Scientist: A binder has to strip water from its site and offer something in return: partners for charged and polar groups, and a close fit for oily ones. How does a 69-residue minibinder do that on a bacterial PemK/MazF family toxin, from a type II toxin-antitoxin system?

The target is: MGVRPAFPATAGKKEMKRGNVVWVNLTDTFPPEMGKMRPGIIISNTDHNGILETVVIIPLSSRAPEIWPLRVRIAVGTKKPSFAIIPGLRQVSKARLHEVIGIASEETTESLFAAATAYLSD

The starting binder is: SLRLLTYRQFAAAFAKDYDFIKAEENGEEVDWDAPFSDDEFNNIDFDKYSDELIRLMEKLYRKHLAYVQ

This is the structural model for those sequences.
């Protein structure tokens, strides 16, 4: 089980890599956006993440089942399953990102790209 | 290892997520981690949803079939 995030007062320098699964603070969102503190997977390019002030994430849910292309299973090294909610793909400020929970494989991130493309395209 | 769903299963899962989003919009607490019961997964009430939402369910199900099959 991953460490529950603390809301740190101090900024630590950390690399925001594609495939990182992190706690994301969505408590200040406009309904019906997915809100609250929840895990999300970073899908934006790692080099871009190092330069820009924002990343692109897909929020996660533990609720089964996998429903391609809407909900994609994420293997994050925990015993509880996690599913990326493709319609929730969004930009967030790095300030919303907290503790890293796990790291998804390249295979997993490529699966997410396939699902996102299917969802976003005609 | 993707599971191929029936249309009814796909639609029920889609509709449940849609209902959760609507509930959160109205300030209600939802348990995003609650599992589907057999009743939910098999007993969607299509009359609750607009024709537009039903057409979206069907469109996305066709993509599901094309990719997962």
């Amino acid at each position: 089980m991953g460490v529950r995030p603390a809301f740190p007062a101090t900024a630590g320098k950390k690399e925001m890599k594609r495939g990182n699964v992190v706690w994301v603070n969505l408590t200040d969102t406009f309904p019906p956006e997915m809100g609250k503190m929840r895990p999300g997977i970073i899908i934006s390019n790692t080099d871009h993440n190092g330069i820009l002030e924002t990343v692109v994430i897909i929020p996660l849910s533990s609720r089964a089942p996998e429903i391609w292309p809407l909900r994609v299973r994420i293997a994050v090294g925990t015993k509880k399953p996690s599913f990326a909610i493709i319609p929730g793909l969004r930009q967030v400020s790095k300030a919303r990102l907290h503790e890293v929970i796990g790291i998804a494989s390249e295979e997993t991130t490529e699966s997410l790209f396939a699902a996102a493309t299917a969802y976003l395209s005609d | 290892s993707l599971r191929l769903l029936t249309y009814r299963q796909f639609a029920a899962a889609f509709a449940k997520d849609y209902d959760f989003i609507k509930a959160e919009e109205n300030g209600e607490e939802v348990d995003w981690d609650a599992p589907f019961s057999d009743d939910e997964f098999n007993n969607i009430d299509f009359d609750k949803y607009s024709d537009e939402l039903i057409r979206l369910m069907e469109k996305l199900y066709r993509k599901h079939l094309a990719y997962v099959q």

Colleague: Every structure and binding outcome we discuss is computed, not measured. Each variant is compared with the baseline, the best design so far. At first that is the starting binder, which has no reliable predicted placement on the target, so its contacts are unknown.

Scientist: Which direction does binding move with Ala34 to Asp, in a binder loop?

Colleague: Nowhere; predicted binding stays about flat, so the change is dropped. Asp34 only grazes the target's Arg63, perhaps too lightly for their opposite charges to matter.

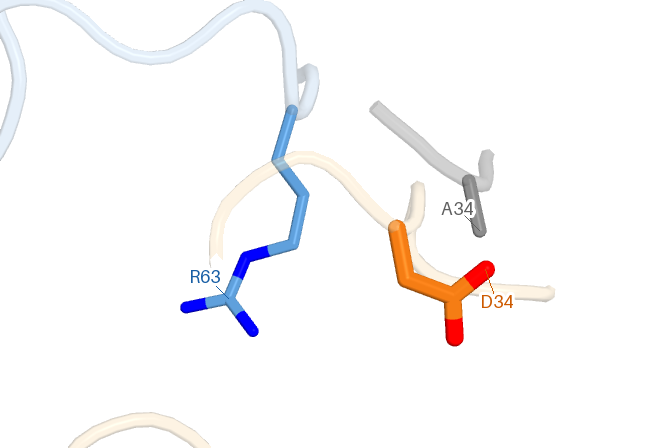
Binder Ala34 to Asp, with the old side chain gray, the new one orange and target Arg63 blue. Dashes in these pictures mark polar contacts in a single prediction; the discussion ignores those that don't recur across predictions.

Scientist: If we change Glu24 to Ala in helix 1 and Tyr67 to Glu in helix 3, do we lose affinity?

Colleague: No, predicted affinity is roughly kept. The placement remains uncertain, and the baseline stands.

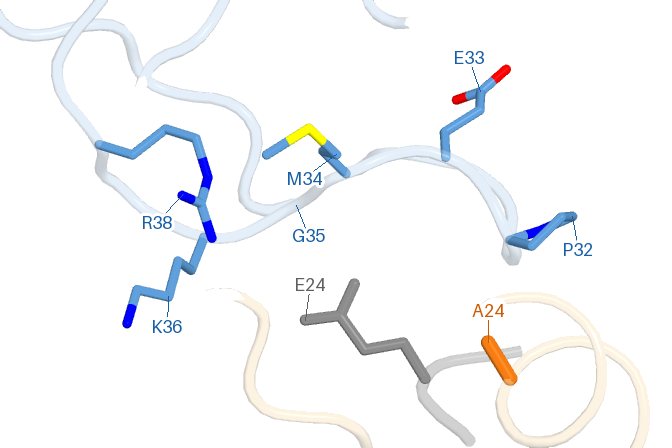
Glu24 to Ala, with target Pro32, Glu33, Lys36 and Arg38.

Scientist: Does Phe14 to Gln, in helix 1, make a better binder?

Colleague: No, it is predicted to be poorer. No contacts explain this, though a polar amide may replace an oily ring badly.

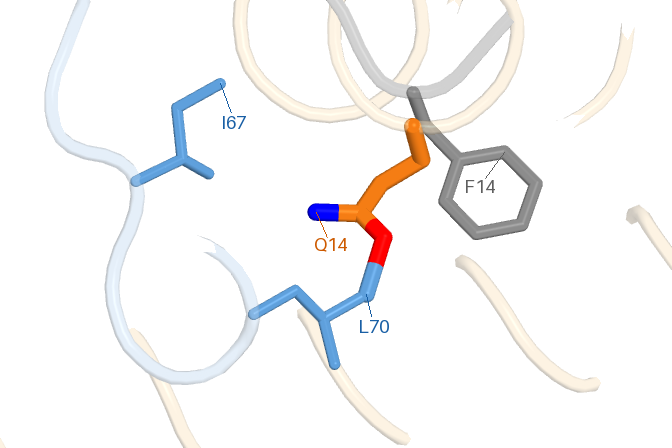
Phe14 to Gln, with target Ile67 and Leu70.

Scientist: After Trp32 to Gln in the loop and Leu60 to Val in helix 3, does binding go down?

Colleague: No, computed binding stays about level. Gln32 hydrogen-bonds to target Arg38 and has a backbone hydrogen bond with target Ser61, while Val60 rests on target Pro69. These contacts bring no clear gain, and neither change is kept.

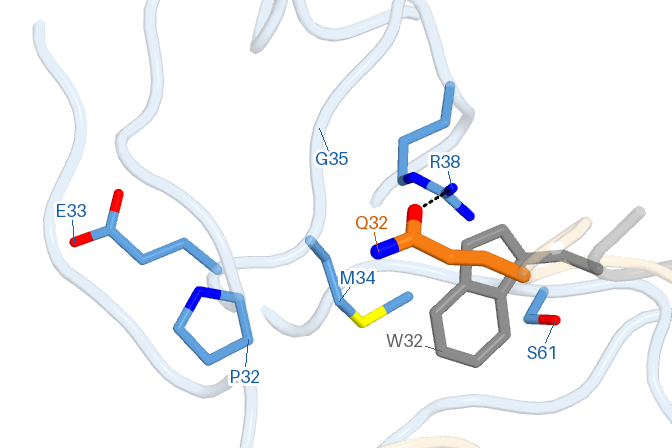
Trp32 to Gln, with target Met34, Arg38 and Ser61.

Scientist: Which way does binding move with Phe36 to Tyr in the loop, plus Leu60 to Met?

Colleague: It stays essentially flat in the prediction. There is no dependable placement to interpret, and the baseline holds.

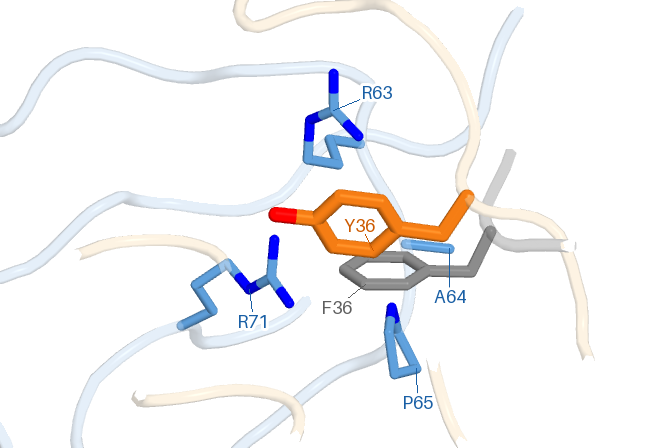
Phe36 to Tyr, with target Arg63, Ala64, Pro65 and Arg71.

Scientist: Do we lose affinity with Phe10 to Arg and Asp17 to Glu, both in helix 1?

Colleague: Yes, predicted affinity falls. No trustworthy contacts show why, and either change could be responsible.

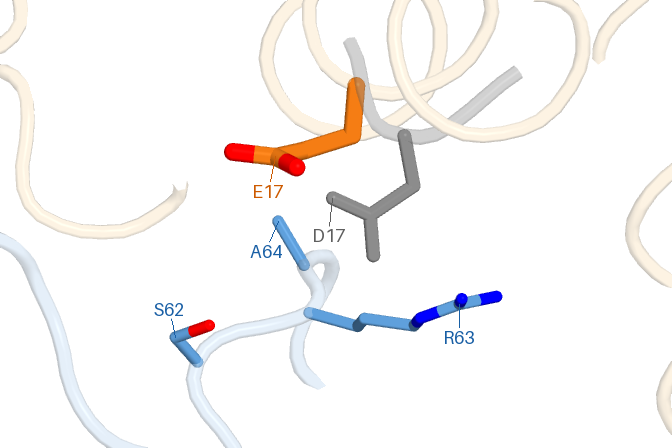
Asp17 to Glu, with the old binder laid onto the new pose beside target Ser62, Arg63 and Ala64.

Scientist: Is the variant with Ile21 to Val in helix 1 and Phe36 to Asn a better binder?

Colleague: Yes, it is predicted to be better, and it becomes the baseline. The binder now has a credible placement. Val21 sits against target Pro32. Asn36 lies on the target's Pro65, hydrogen-bonds to its Arg71 and pairs backbone to backbone with its Ala64. A small amide may suit this partly polar spot better than the rings of Phe or Tyr, but the credit cannot be divided between the two changes.

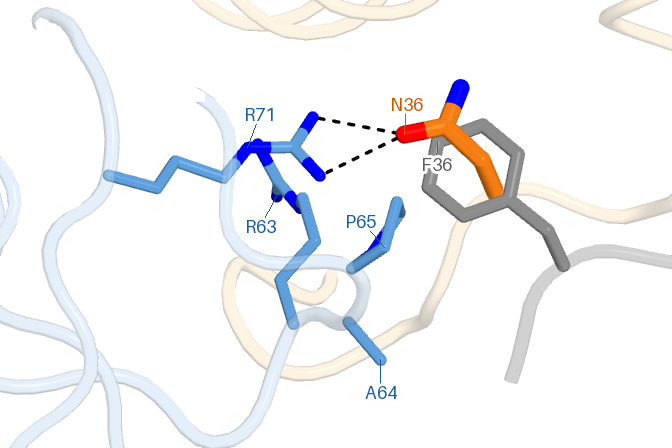
Phe36 to Asn, with target Arg63, Ala64, Pro65 and Arg71.

Scientist: Leu5, in a loop, touches target Ile67, and Lys59, in helix 3, touches target Asp122. After Leu5 to Gly and Lys59 to Gly, does binding go down?

Colleague: Yes, modelled binding goes down, and the placement becomes uncertain. Glycine removes both side chains and may also loosen the helix.

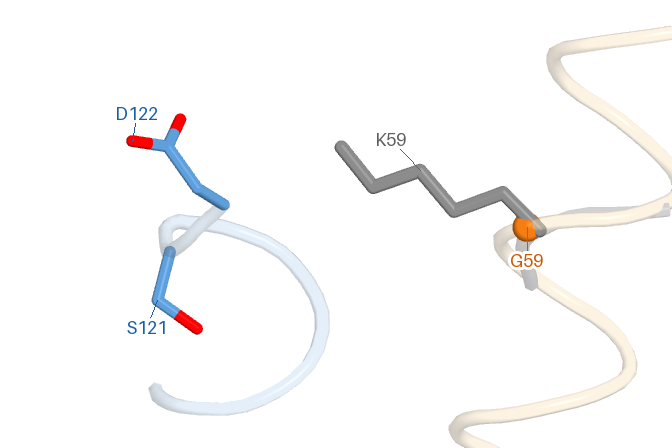
Lys59 to Gly, with the variant laid onto the earlier pose beside target Ser121 and Asp122.

Scientist: Val21 meets target Pro32, and Tyr67 lies against target Trp68 and Ala114. Where does binding go with Val21 to Phe and Tyr67 to Ile?

Colleague: Sharply downward in the prediction, with no settled placement. Phe may crowd the proline, or Ile may fit the tryptophan less well than a flat ring does.

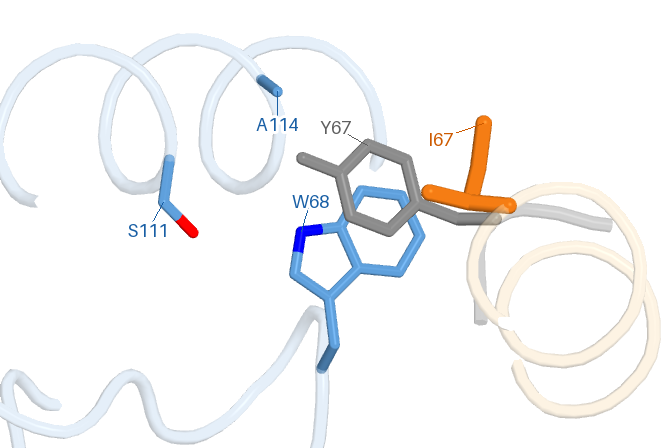
Tyr67 to Ile, with target Trp68, Ser111 and Ala114.

Scientist: Pro35, in the loop, rests on target Ala64. If we make Pro35 to Leu and Tyr67 to His, do we lose affinity?

Colleague: Yes, expected affinity falls, and the new contacts are unclear. Losing proline's rigidity might unsettle the loop, although this pair does not isolate that.

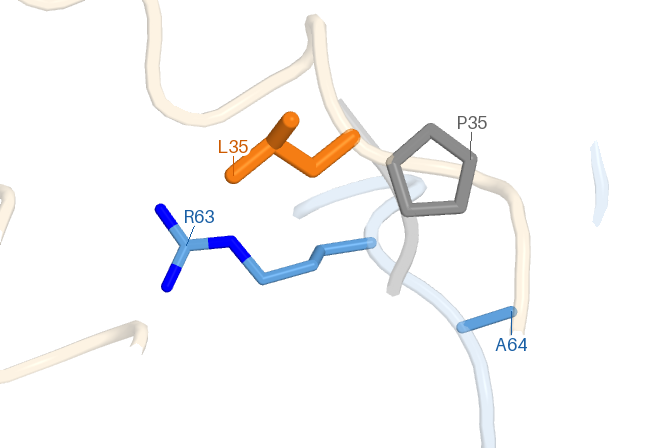
Pro35 to Leu, with target Arg63 and Ala64.

Scientist: His64, in helix 3, hydrogen-bonds to the backbone of target Trp68. Does His64 to Asp beat the baseline?

Colleague: No, it is predicted to be a far poorer binder, without a reliable placement. Asp is shorter and negatively charged, so it probably cannot reproduce that bond.

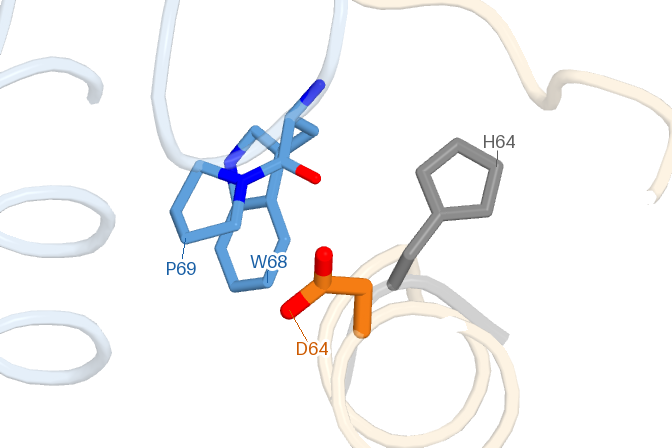
His64 to Asp, with target Trp68 and Pro69.

Scientist: Asp17 forms salt bridges with target Arg63 and Arg71, and Asn36 meets target Ala64, Pro65 and Arg71. After Asp17 to Ser and Asn36 to Tyr, does binding drop?

Colleague: Yes, computed binding drops steeply, and the placement is in doubt. Both changes replace partners of target Arg71, so either could contribute.

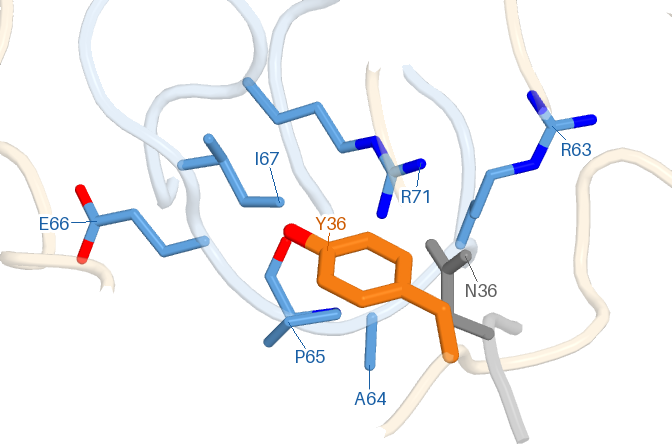
Asn36 to Tyr, with the variant laid onto the earlier pose beside target Ala64, Pro65 and Arg71.

Scientist: Lys63, in helix 3, leans on target Ala118 and hydrogen-bonds to the target backbone there and at Ser121 and Asp122. Which direction does binding take with Lys63 to Met?

Colleague: Downward, as modelled, with no clear placement. Met is similarly long but lacks the amino group that donates those bonds, which likely explains the loss.

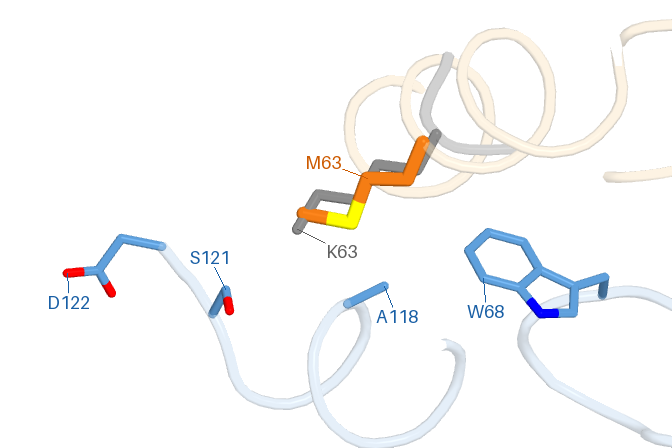
Lys63 to Met, with target Trp68, Ala118, Ser121 and Asp122.

Scientist: Do Leu5 to Ser and Val21 to Ile, at the contacts with target Ile67 and Pro32 respectively, cost affinity?

Colleague: Yes, predicted affinity falls a long way, and the contacts cannot be read. Ser, like Gly, may forfeit an oily contact, and Ile may be too bulky beside the proline. Their effects are not separated.

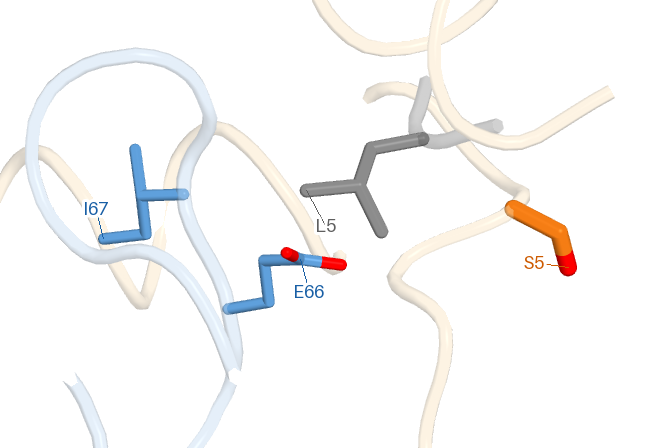
Leu5 to Ser, with target Glu66 and Ile67.

Scientist: Does Asp17 to Met alone, at the bridge to target Arg63 and Arg71, give a better binder?

Colleague: No, a far poorer one in the prediction, with no firm placement. Neutral Met cannot form salt bridges, suggesting that the charge matters. The earlier Glu kept that charge and still fared worse, but it is longer than Asp and came with Phe10 to Arg.

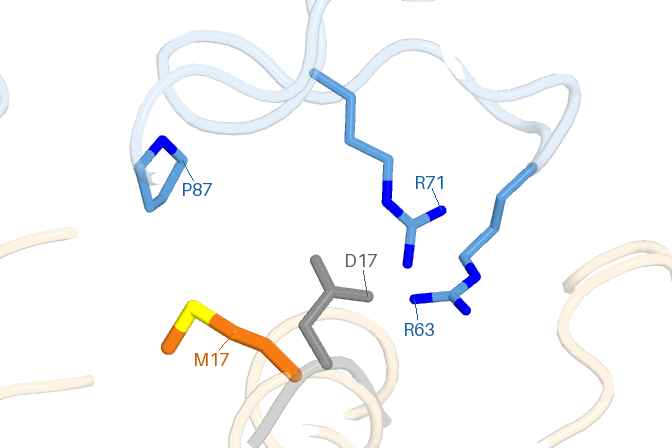
Asp17 to Met, with the variant laid onto the earlier pose beside target Arg63, Arg71 and Pro87.

Scientist: Phe20, in helix 1, lies against target Arg63, and Tyr67 still touches target Trp68 and Ala114. After Phe20 to Asp and Tyr67 to His, does binding go down?

Colleague: No, predicted binding goes up instead, and both changes join the baseline. Asp20 forms a salt bridge with target Arg63, while His67 keeps the contact with target Trp68. Elsewhere, binder Lys16 comes near the like charge of target Arg63, and binder Asp33 loses its salt bridges to target Lys36 and Arg38. The new charge pair plausibly outweighs those costs, though neither change is tested alone.

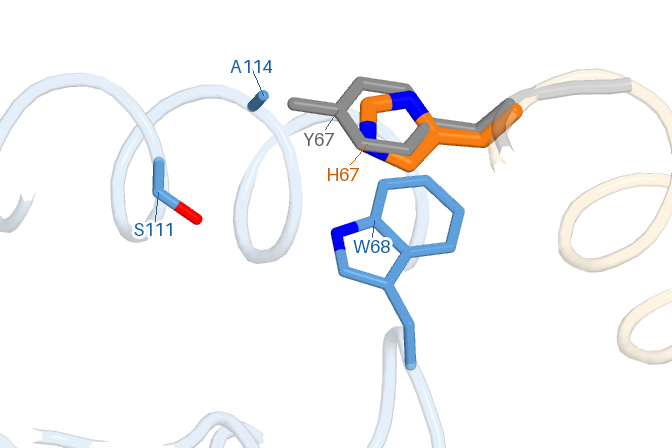
Tyr67 to His, with target Trp68, Ser111 and Ala114.

Scientist: Which way does binding move with Pro35 to Glu, where the proline touches target Ala64?

Colleague: Upward in the prediction, making this the baseline. Glu35 fits against target Arg63 and Ala64 and hydrogen-bonds to the latter's backbone. A polar side chain may suit this spot better than the earlier Leu, although that came with a second change.

Other contacts shift too. Binder Leu5 moves from target Ile67 to Pro65, and binder Glu29 gains a salt bridge with target Lys36. Target Trp68 gains packing from binder His64 but loses binder Leu2, and binder Trp32 stops packing against target Arg63.

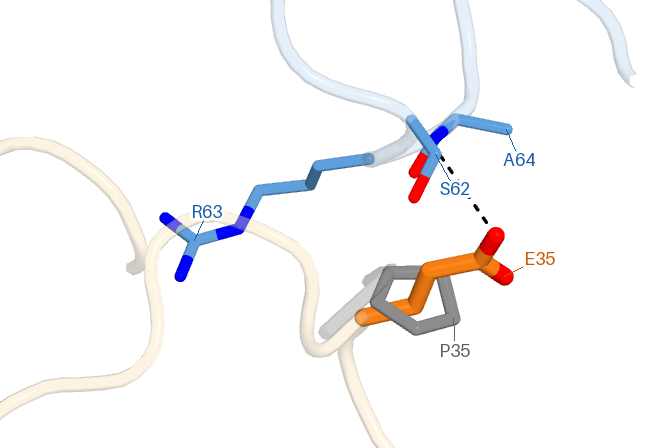
Pro35 to Glu, with target Ser62, Arg63 and Ala64.

Scientist: Glu24 touches target Pro32, and Ala34 has a backbone hydrogen bond to target Arg63. If we make Glu24 to Arg and Ala34 to Ser, do we lose affinity?

Colleague: No, we gain predicted affinity, and both are kept. Arg24 lies across target Pro31 and Pro32 and hydrogen-bonds to the backbone of target Glu33. Ser34 retains its backbone bond, while binder Glu29 loses its bridge to target Lys36. Arginine's reach is a plausible reason, but Ser34 may contribute.

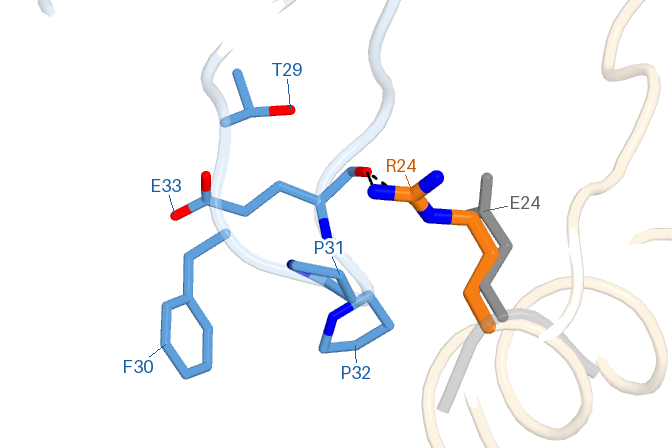
Glu24 to Arg, with target Pro31, Pro32 and Glu33.

Scientist: Which design comes out best overall?

Colleague: That one, which is predicted to bind far better than the start, with a confidently modelled interface. It carries Phe20 to Asp, Ile21 to Val, Glu24 to Arg, Ala34 to Ser, Pro35 to Glu, Phe36 to Asn and Tyr67 to His.

Its sequence is: SLRLLTYRQFAAAFAKDYDDVKARENGEEVDWDSENSDDEFNNIDFDKYSDELIRLMEKLYRKHLAHVQ

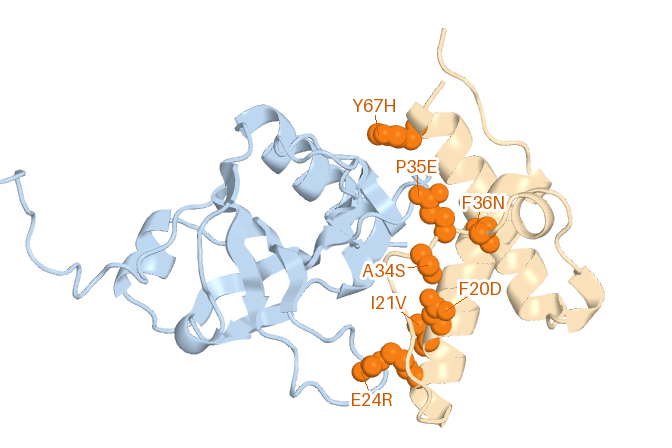
The whole final complex, with the target pale blue, the binder pale orange and side chains that differ from the start as orange spheres.

Scientist: So what does this target want from a binder?

Colleague: The predictions favor acids facing its arginines: binder Asp17 bridging target Arg63 and Arg71, and binder Asp20 also pairing with Arg63. They favor oily groups nearby, with binder Leu5, Phe10, Ala13, Phe14 and Phe41 covering target Pro65, Ile67 and Leu70. Over target Pro32, they favor the binder's compact Val21 and long Arg24.

The binder's mostly polar loop, from Asp31 to Glu35, holds target Arg38 and Ser61 to Ala64, partly through backbone bonds. Binder Asn36 arrives with a gain but is not among the final contacts, so its lasting role is uncertain. In helix 3, the predictions favor hydrogen-bonding side chains: Lys63 to the backbone of target Ala118, and His64 and His67 to target Trp68.

The clearest things to avoid, each modelled alone, are Met at binder positions 17 or 63, Asp at 64 and Gln at 14. Paired changes also argue, less firmly, against shrinking Leu5, enlarging Val21 or returning an aromatic ring to position 36.